The target is a predicted transcriptional regulator from Clostridia, or possibly one domain of it: MISYKPLFETMSAKGITSYALFKKGFPKATYYSIRKGNSVSTNTINQLCKILKCSVSDIIEYVEDEE

The starting antibody Fv, numbered sequentially along each chain: VH: EVQLVESGGGLVQPKGSLKLSCAASGFTFSKYWMNWVRQAPGKGLEWVARIGTKKHDYVTYYADSVKDRFTISRDDSQSMLYLQMNNLKTEDTAMYYCVRSFSDYWGQGTSVTVSS VL: DIQMTQSPASLSASVGETVTITCRASGNADGFVAWFQQKQGKSPQLLVYNAATLADGVPSRFSGSGSGTQYSLKINSLQPEDFGSYYCQHLGRFPWTFGGGTKLEIK

This is the structural model for those sequences.
């Protein structure tokens, strides 16, 4: 599965709040969809990398599914 | 499985020094932020220090109570986390835990007693 | 700095009851809140992160909720193995802080 756990660690590490994301143009609805674990487009990942000045692995990771 | 094994605790006199180690296994250590958290006897939990990954320039953060006395460091090639504790005080007496990332995995702890 | 005020400090309840533990943040914690269980003599174990995401292997009788400054951990149908201490933690801006803990005793 794809996890957004790296995104939240990156935001915490850089001191960037959800409000700061929104001020830089990131959509509120998309942010809260991410918090629910919903999938997003690669364009959304690109936007997060630009705003947070980080790489894709700082936003998402693959986690092997439990069986 | 994820394992974190702390060592290096013991009895030390005030103003003394001690270096704690944490051996990590079961995950790619270099990809995770790491922390030390402590618990004084009969007390609650206190976050102590945090260190980032190489990608984040190994940035460090400290609780005010330990700033300038404690140094967190890591060796990604050996999967080791360290805490150098200098100028120890009796209030530093605690169980010290090695903690991964958002505190998703905790070691069993190593005991530090600062007493004359 | 965001301080976490956890209540109650202690709680006594019977097996089968539902209990709720709360944490109030002194400022907006932005959903960066986790909950831990610590049994006597053991290290803490993660129950919930991101306010409401259940950690792997945690029974579904545990649930977290909250936003802004108010956060809760709920334990449905309390079991004997749930005896111990519970802590919330703010994981947003530094410094990271823990609530004072709640000691849960089973009648």
């Amino acid at each position: 599965m794809i996890s957004y756990k790296p995104l939240f660690e990156t935001m915490s590490a850089k001191g960037i709040t959800s409000y700061a994301l929104f001020k830089k143009g990131f959509p509120k609805a998309t942010y809260y969809s991410i918090r629910k674990g919903n999938s997003v487009s690669t364009n959304t990942i690109n936007q997060l990398c630009k705003i947070l000045k980080c790489s894709v692995s700082d936003i998402i990771e693959y986690v092997e599914d439990e069986e | 499985e994820v394992q974190l094994v702390e060592s290096g605790g013991g009895l030390v006199q005030p103003k003394g020094s001690l270096k704690l180690s944490c051996a990590a296994s079961g995950f790619t250590f270099s990809k995770y932020w790491m922390n030390w958290v402590r618990q004084a006897p009969g007390k609650g939990l206190e976050w102590v220090a945090r260190i980032g990954t190489k990608k984040h320039d190994y940035v460090t953060y400290y609780a005010d109570s330990v700033k300038d006395r404690f140094t967190i460091s890591r060796d990604d090639s050996q999967s080791m986390l360290y805490l150098q504790m200098n100028n120890l005080k009796t209030e530093d007496t605690a169980m010290y835990y090695c903690v991964r990332s958002f505190s998703d995995y905790w070691g069993q702890g190593t005991s530090v007693t600062v007493s004359s | 700095d965001i301080q976490m005020t956890q209540s109650p400090a202690s709680l006594s309840a019977s097996v089968g009851e539902t209990v709720t533990i709360t944490c109030r943040a002194s400022g907006n914690a932005d959903g960066f809140v986790a909950w831990f269980q610590q049994k006597q003599g053991k290290s803490p174990q993660l129950l919930v992160y991101n306010a409401a995401t259940l950690a792997d292997g945690v029974p579904s009788r545990f649930s977290g909720s909250g936003s802004g400054t108010q956060y809760s951990l709920k334990i449905n149908s309390l079991q004997p193995e749930d005896f111990g201490s519970y802590y919330c933690q703010h994981l947003g801006r530094f410094p990271w802080t823990f609530g004072g803990g709640t000691k849960l005793e089973i009648k």

All structures here are generated by a model, and all effects on binding are predicted from them rather than measured.

The first step makes two mutations, W to M at VH position 33 and G to Y at VL position 92. VH W33 rests against target E9 and A13, while VL G92 only grazes target S12. The predicted effect is positive, and the double mutant becomes the current lead.

VL Y92 packs against target T17 and hydrogen bonds to S18 and the backbone of Y19, whereas VH M33 just brushes target S12. The pose also shifts. VH R50 gains a hydrogen bond to the target S12 backbone, and VH H56 settles against target T10 and A13. VH S101 loses its hydrogen bond to target E9, and target K5 loses both its salt bridge with VH D104 and its unfavorable closeness to VH R100. The tyrosine plausibly fills space that glycine leaves empty, but neither mutation can be credited alone.

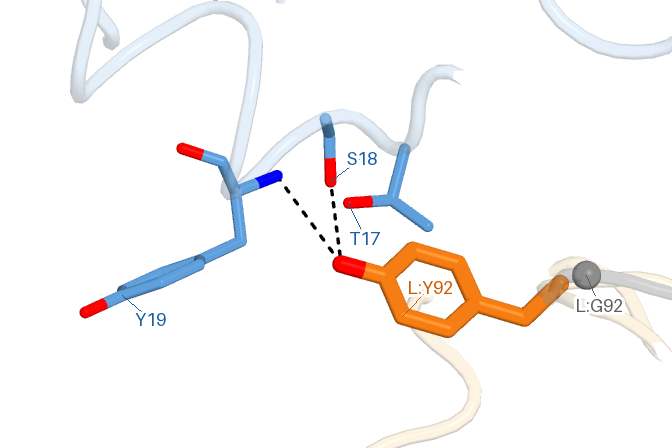
G to Y at VL position 92, with the old binder laid onto the new pose, the old side chain gray, the new one orange and target T17, S18 and Y19 blue. Here and below, any dashes link polar atoms that lie close in one sampled model; the discussion ignores those that don't recur across predictions.

Step two combines K to A at VH position 55 with Y to F at VL position 92. VH K55 forms a salt bridge with target D58, and VL Y92 engages target T17, S18 and Y19. The predicted effect is strongly negative, so the current lead stays. No reliable pose emerges from which to read new contacts. Alanine removes a charge and phenylalanine removes a hydroxyl, and either loss could be responsible.

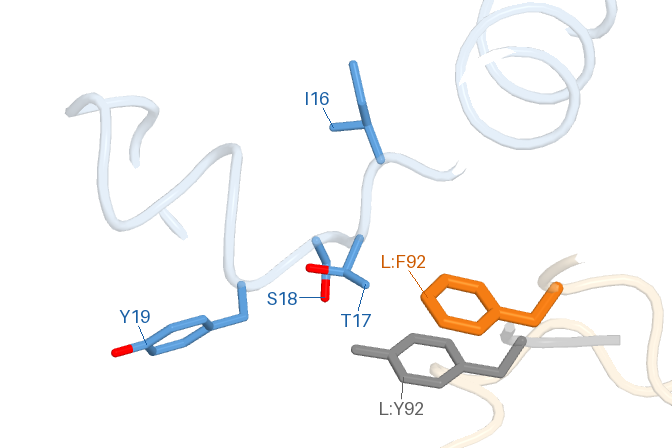
Y to F at VL position 92, beside target I16, T17, S18 and Y19.

Step three is a single mutation, D to N at VL position 30. The aspartate hydrogen bonds to target S18 and Y32, packs against Y32, and holds target R35 through a salt bridge and a backbone hydrogen bond. This change has a strongly negative predicted effect and is dropped. The variant cannot be placed with confidence. Because asparagine keeps nearly the same shape but is neutral, the result suggests that the charge facing target R35 matters.

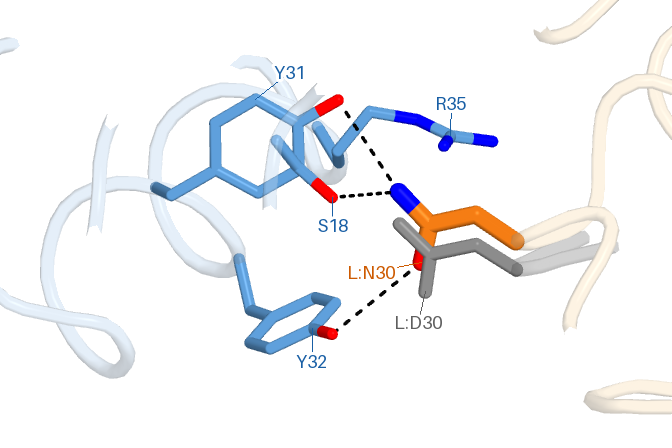
D to N at VL position 30, with target S18, Y31, Y32 and R35.

Step four pairs K to R at VH position 55 with D to V at VL position 30. The old residues form salt bridges with target D58 and R35, respectively. Against the current lead, the predicted effect is strongly negative. The pose is uncertain, but valine clearly lacks the charge and hydrogen bonding of a carboxylate, which makes it a likely cause. Arginine keeps the positive charge, and its own effect cannot be separated out.

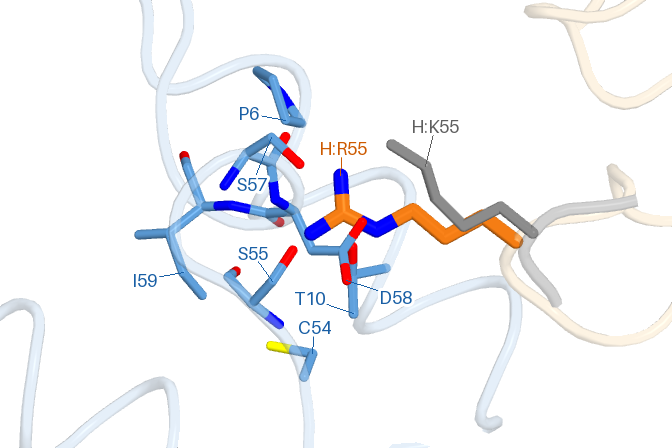
K to R at VH position 55, laid onto the earlier design's pose, near target residues including S55, S57 and D58.

In step five, the mutations are K to H at VH position 31 and F to T at VL position 94. VH K31 has no consistent contact with the target, and VL F94 only skims target S12. The predicted effect is about neutral, and neither mutation is kept. VH H31 lightly touches target E9, while VL T94 makes no lasting contact. Both positions seem too peripheral for these changes to matter much.

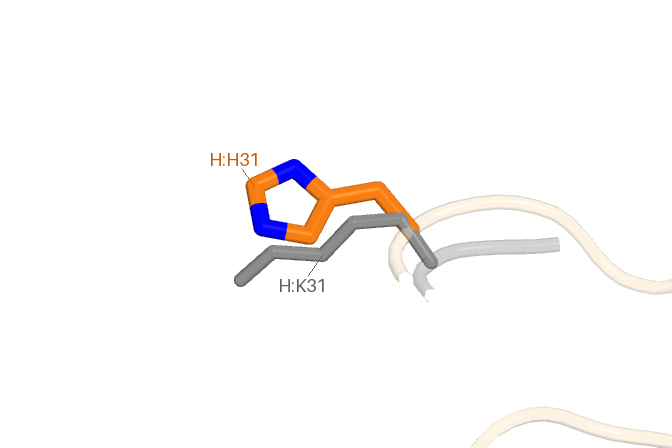
K to H at VH position 31, with no target residue close enough to draw.

Step six introduces D to E at VL position 30 and W to Y at VL position 96. The aspartate links target S18, Y32 and R35, whereas the tryptophan scarcely reaches target S12. The pair is set aside with a strongly negative predicted effect, and its pose is unresolved. Glutamate keeps the charge but adds a methylene group, which may push the carboxylate out of register with its partners. The loss of tryptophan could also contribute.

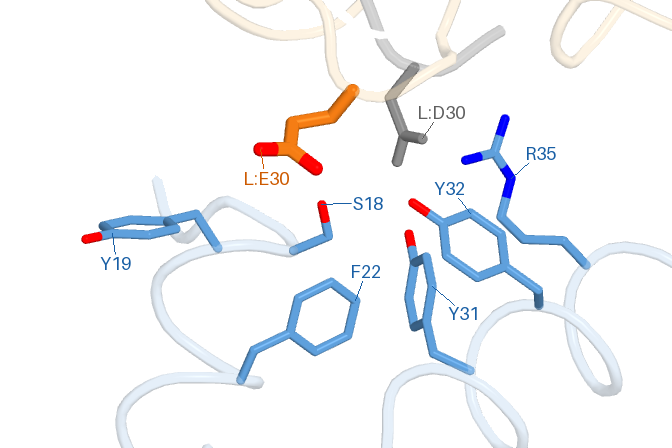
D to E at VL position 30, among target S18, Y19, F22, Y31, Y32 and R35.

Step seven changes G to A at VL position 31, where glycine makes glancing contact with target R35. The predicted effect is essentially neutral, leaving the current lead in place. Alanine touches R35 just as lightly, so a methyl group appears to fit without adding anything useful.

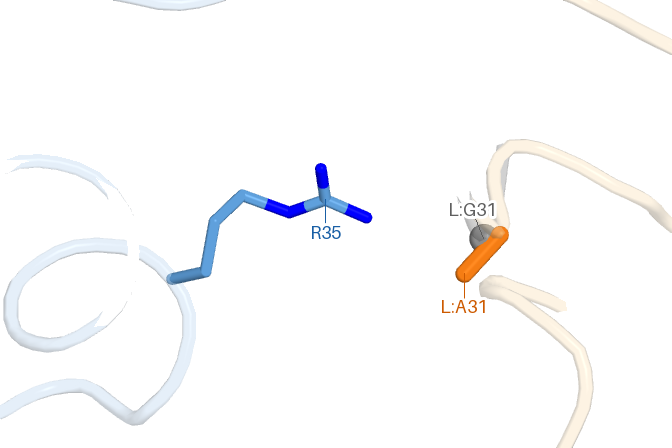
G to A at VL position 31, next to target R35.

Step eight changes K to Y at VH position 55, replacing the salt bridge partner of target D58. Here the predicted effect is strongly negative, and lysine stays. There is no dependable pose for the variant. With no accompanying mutation, the result shows that this position is sensitive, probably because a bulky neutral ring cannot replace a flexible positive side chain beside an aspartate.

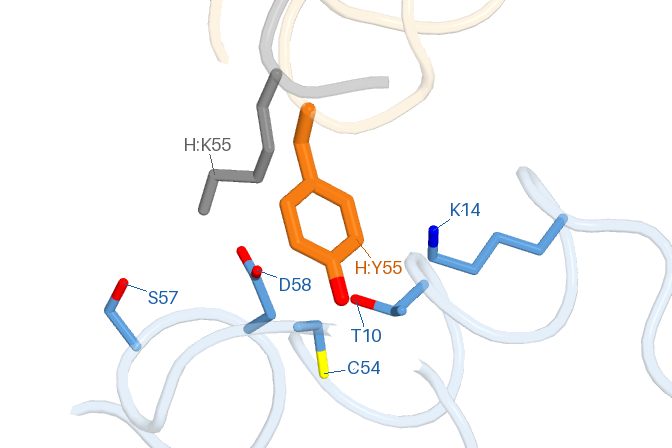
K to Y at VH position 55, laid onto the earlier design's pose, with target T10, K14, C54, S57 and D58.

Step nine joins S to D at VH position 101 with Y to F at VL position 92. In the current lead, the serine has no regular target contact, while the tyrosine lies against target T17 and hydrogen bonds to S18 and Y19. A strongly negative predicted effect rules out the pair, and its contacts cannot be assigned. Phenylalanine also appears in step two, which casts suspicion on the missing hydroxyl, although a second mutation clouds each comparison.

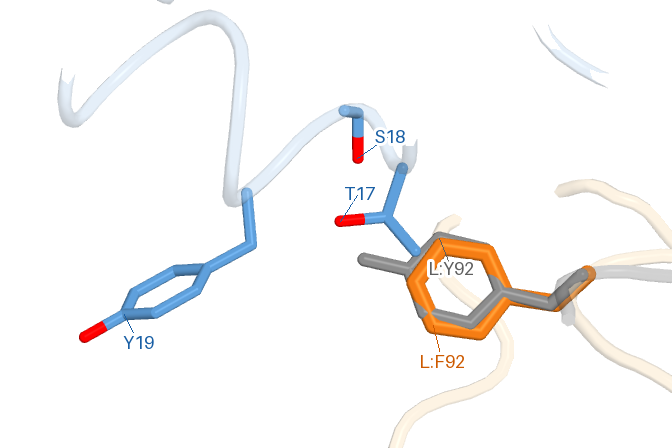
Y to F at VL position 92, facing target T17, S18 and Y19.

Step ten tests H to S at VH position 56 with F to T at VL position 94. The histidine packs against target T10 and A13, and the phenylalanine grazes target S12. The predicted effect is strongly negative, so neither is adopted. No trustworthy pose is available. Since the same threonine belongs to the neutral pair in step five, the likelier cause is that serine is too small to replace the histidine's packing.

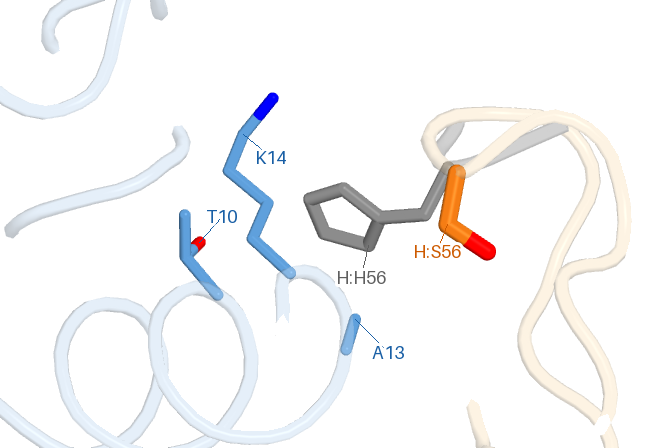
H to S at VH position 56, laid onto the earlier design's pose, with target T10, A13 and K14.

Step eleven changes D to T at VL position 30, the residue that contacts target S18, Y32 and R35. The predicted effect is strongly negative, the pose is unclear, and aspartate is retained. Threonine can hydrogen bond, but it is branched and uncharged. Together with the asparagine, valine and glutamate variants, this suggests a site that needs both the charge and the particular reach of aspartate.

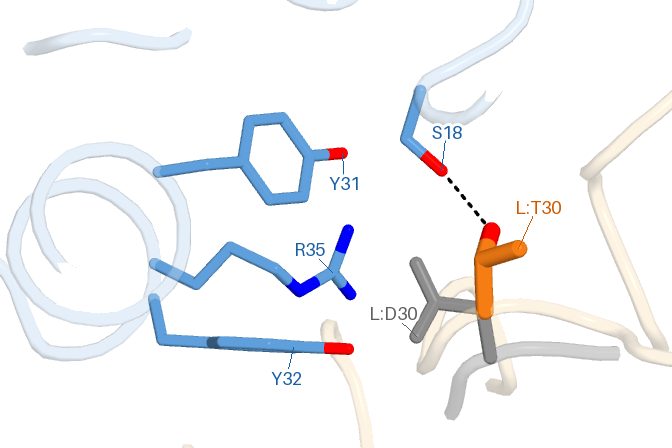
D to T at VL position 30, near target S18, Y31, Y32 and R35.

Step twelve alters two neighbors, Y to S at VL position 92 and R to F at VL position 93. Both old residues lean on target T17, and the tyrosine also hydrogen bonds to target S18 and Y19. Their joint predicted effect is strongly negative, and the current lead stands. The variant has no convincing placement. Serine keeps a hydroxyl but is probably too short to deliver it to the same spot, and the new phenylalanine may add its own cost.

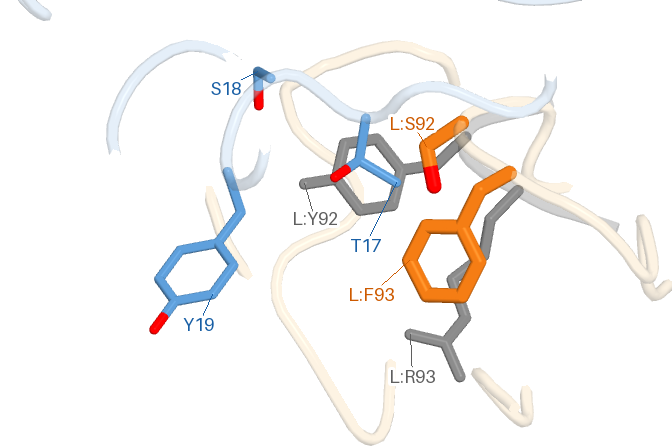
Y to S at VL position 92 and R to F at VL position 93, with target T17, S18 and Y19.

Step thirteen changes F to Y at VH position 102, whose ring sits against target E9 and S12. The predicted effect is negative, and phenylalanine remains. Tyrosine keeps the packing and adds hydrogen bonds to the backbone of target F8 and E9, but VH R50 loses its hydrogen bond to the target S12 backbone. The new bonds may not repay that loss and the cost of stripping water from the hydroxyl.

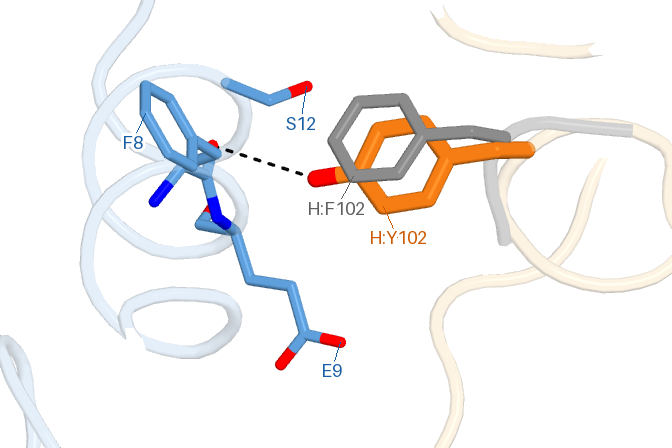
F to Y at VH position 102, beside target F8, E9 and S12.

Step fourteen changes F to W at VL position 32, whose ring lies against target F8 and R35. The predicted effect is positive, making this variant the current lead. Tryptophan contacts the same partners. Its larger ring probably covers them more fully, and it suits both an aromatic neighbor and the flat, charged end of an arginine.

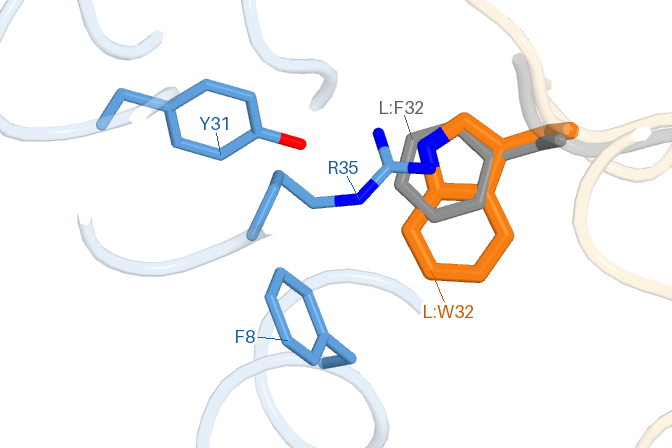
F to W at VL position 32, beside target F8, Y31 and R35.

Step fifteen brings R to E at VL position 93 and F to M at VL position 94. The arginine packs against target T17, and the phenylalanine now has no persistent contact. Together they have a positive predicted effect, and both join the current lead. VL E93 only brushes target T17, and VL M94 has no stable partner on the target, so the contacts do not explain the gain.

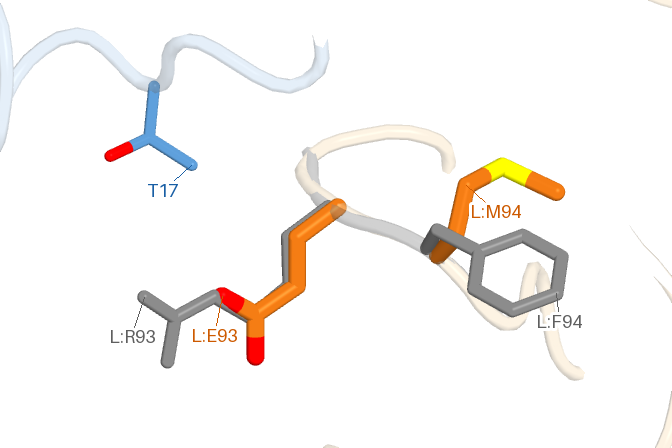
R to E at VL position 93 and F to M at VL position 94, with target T17.

Step sixteen combines H to F at VH position 56 with A to V at VL position 29. The histidine rests on target T10 and A13, while the alanine makes no sustained contact. The predicted effect is negative, and the pair is not kept. VH F56 preserves the packing and VL V29 gains no contact, but backbone hydrogen bonds vanish elsewhere, from VH Y61 to target G15 and from VL Y92 to target Y19. Either mutation may subtly disturb how the antibody sits.

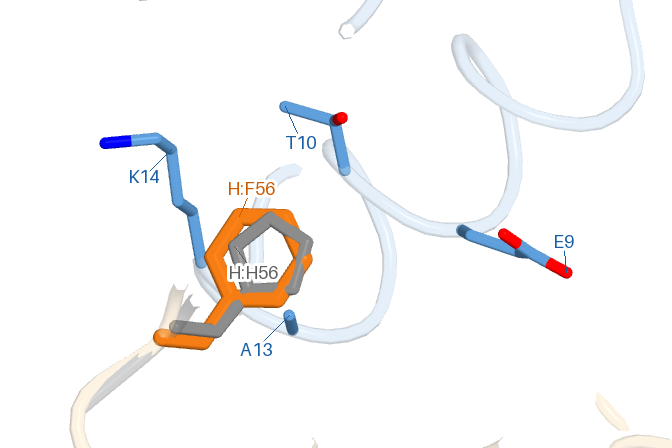
H to F at VH position 56, near target E9, T10, A13 and K14.

The best design overall is the lead from step fifteen: VH: EVQLVESGGGLVQPKGSLKLSCAASGFTFSKYMMNWVRQAPGKGLEWVARIGTKKHDYVTYYADSVKDRFTISRDDSQSMLYLQMNNLKTEDTAMYYCVRSFSDYWGQGTSVTVSS VL: DIQMTQSPASLSASVGETVTITCRASGNADGWVAWFQQKQGKSPQLLVYNAATLADGVPSRFSGSGSGTQYSLKINSLQPEDFGSYYCQHLYEMPWTFGGGTKLEIK

It carries M33 in VH and W32, Y92, E93 and M94 in VL. Relative to the start, the predicted effect is strongly positive, and the interface is modelled with confidence.

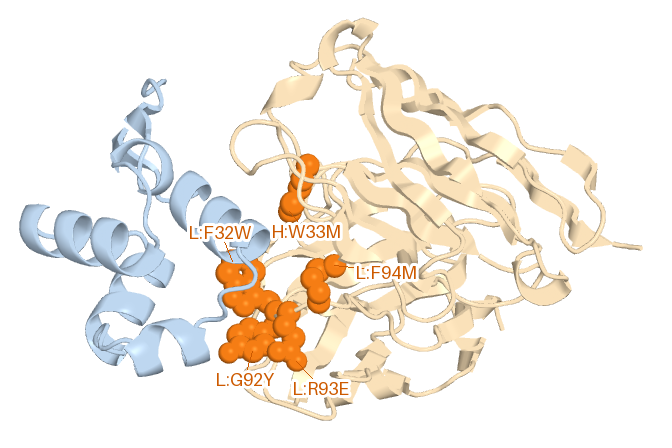
The whole final complex, with the target pale blue, the binder pale orange and the side chains that differ from the start as orange spheres.

Against this target, the predictions favor two charged anchors: aspartate at VL position 30, facing target S18, Y32 and R35, and lysine at VH position 55, facing target D58. They also favor tryptophan at VL position 32 against target F8 and R35, and tyrosine at VL position 92 along target T17 to Y19, although the evidence for tyrosine comes only from paired mutations.

Around target T10 to G15, the favored design packs with VH H56 on T10 and A13, VH V59 on A13 and VH F102 on S12. VH R50 hydrogen bonds to target S12, and VH Y61 to the backbone of target A13 and G15. Alternatives to VH R50, V59 and Y61 are untested.

VH position 31 and VL positions 31, 93 and 94 tolerate some change. The predictions argue against neutralizing either anchor or adding a hydroxyl to VH F102 and, less directly, against lengthening VL D30, trimming VL Y92 or replacing VH H56. At these positions, even a chemically conservative mutation can carry a predicted cost.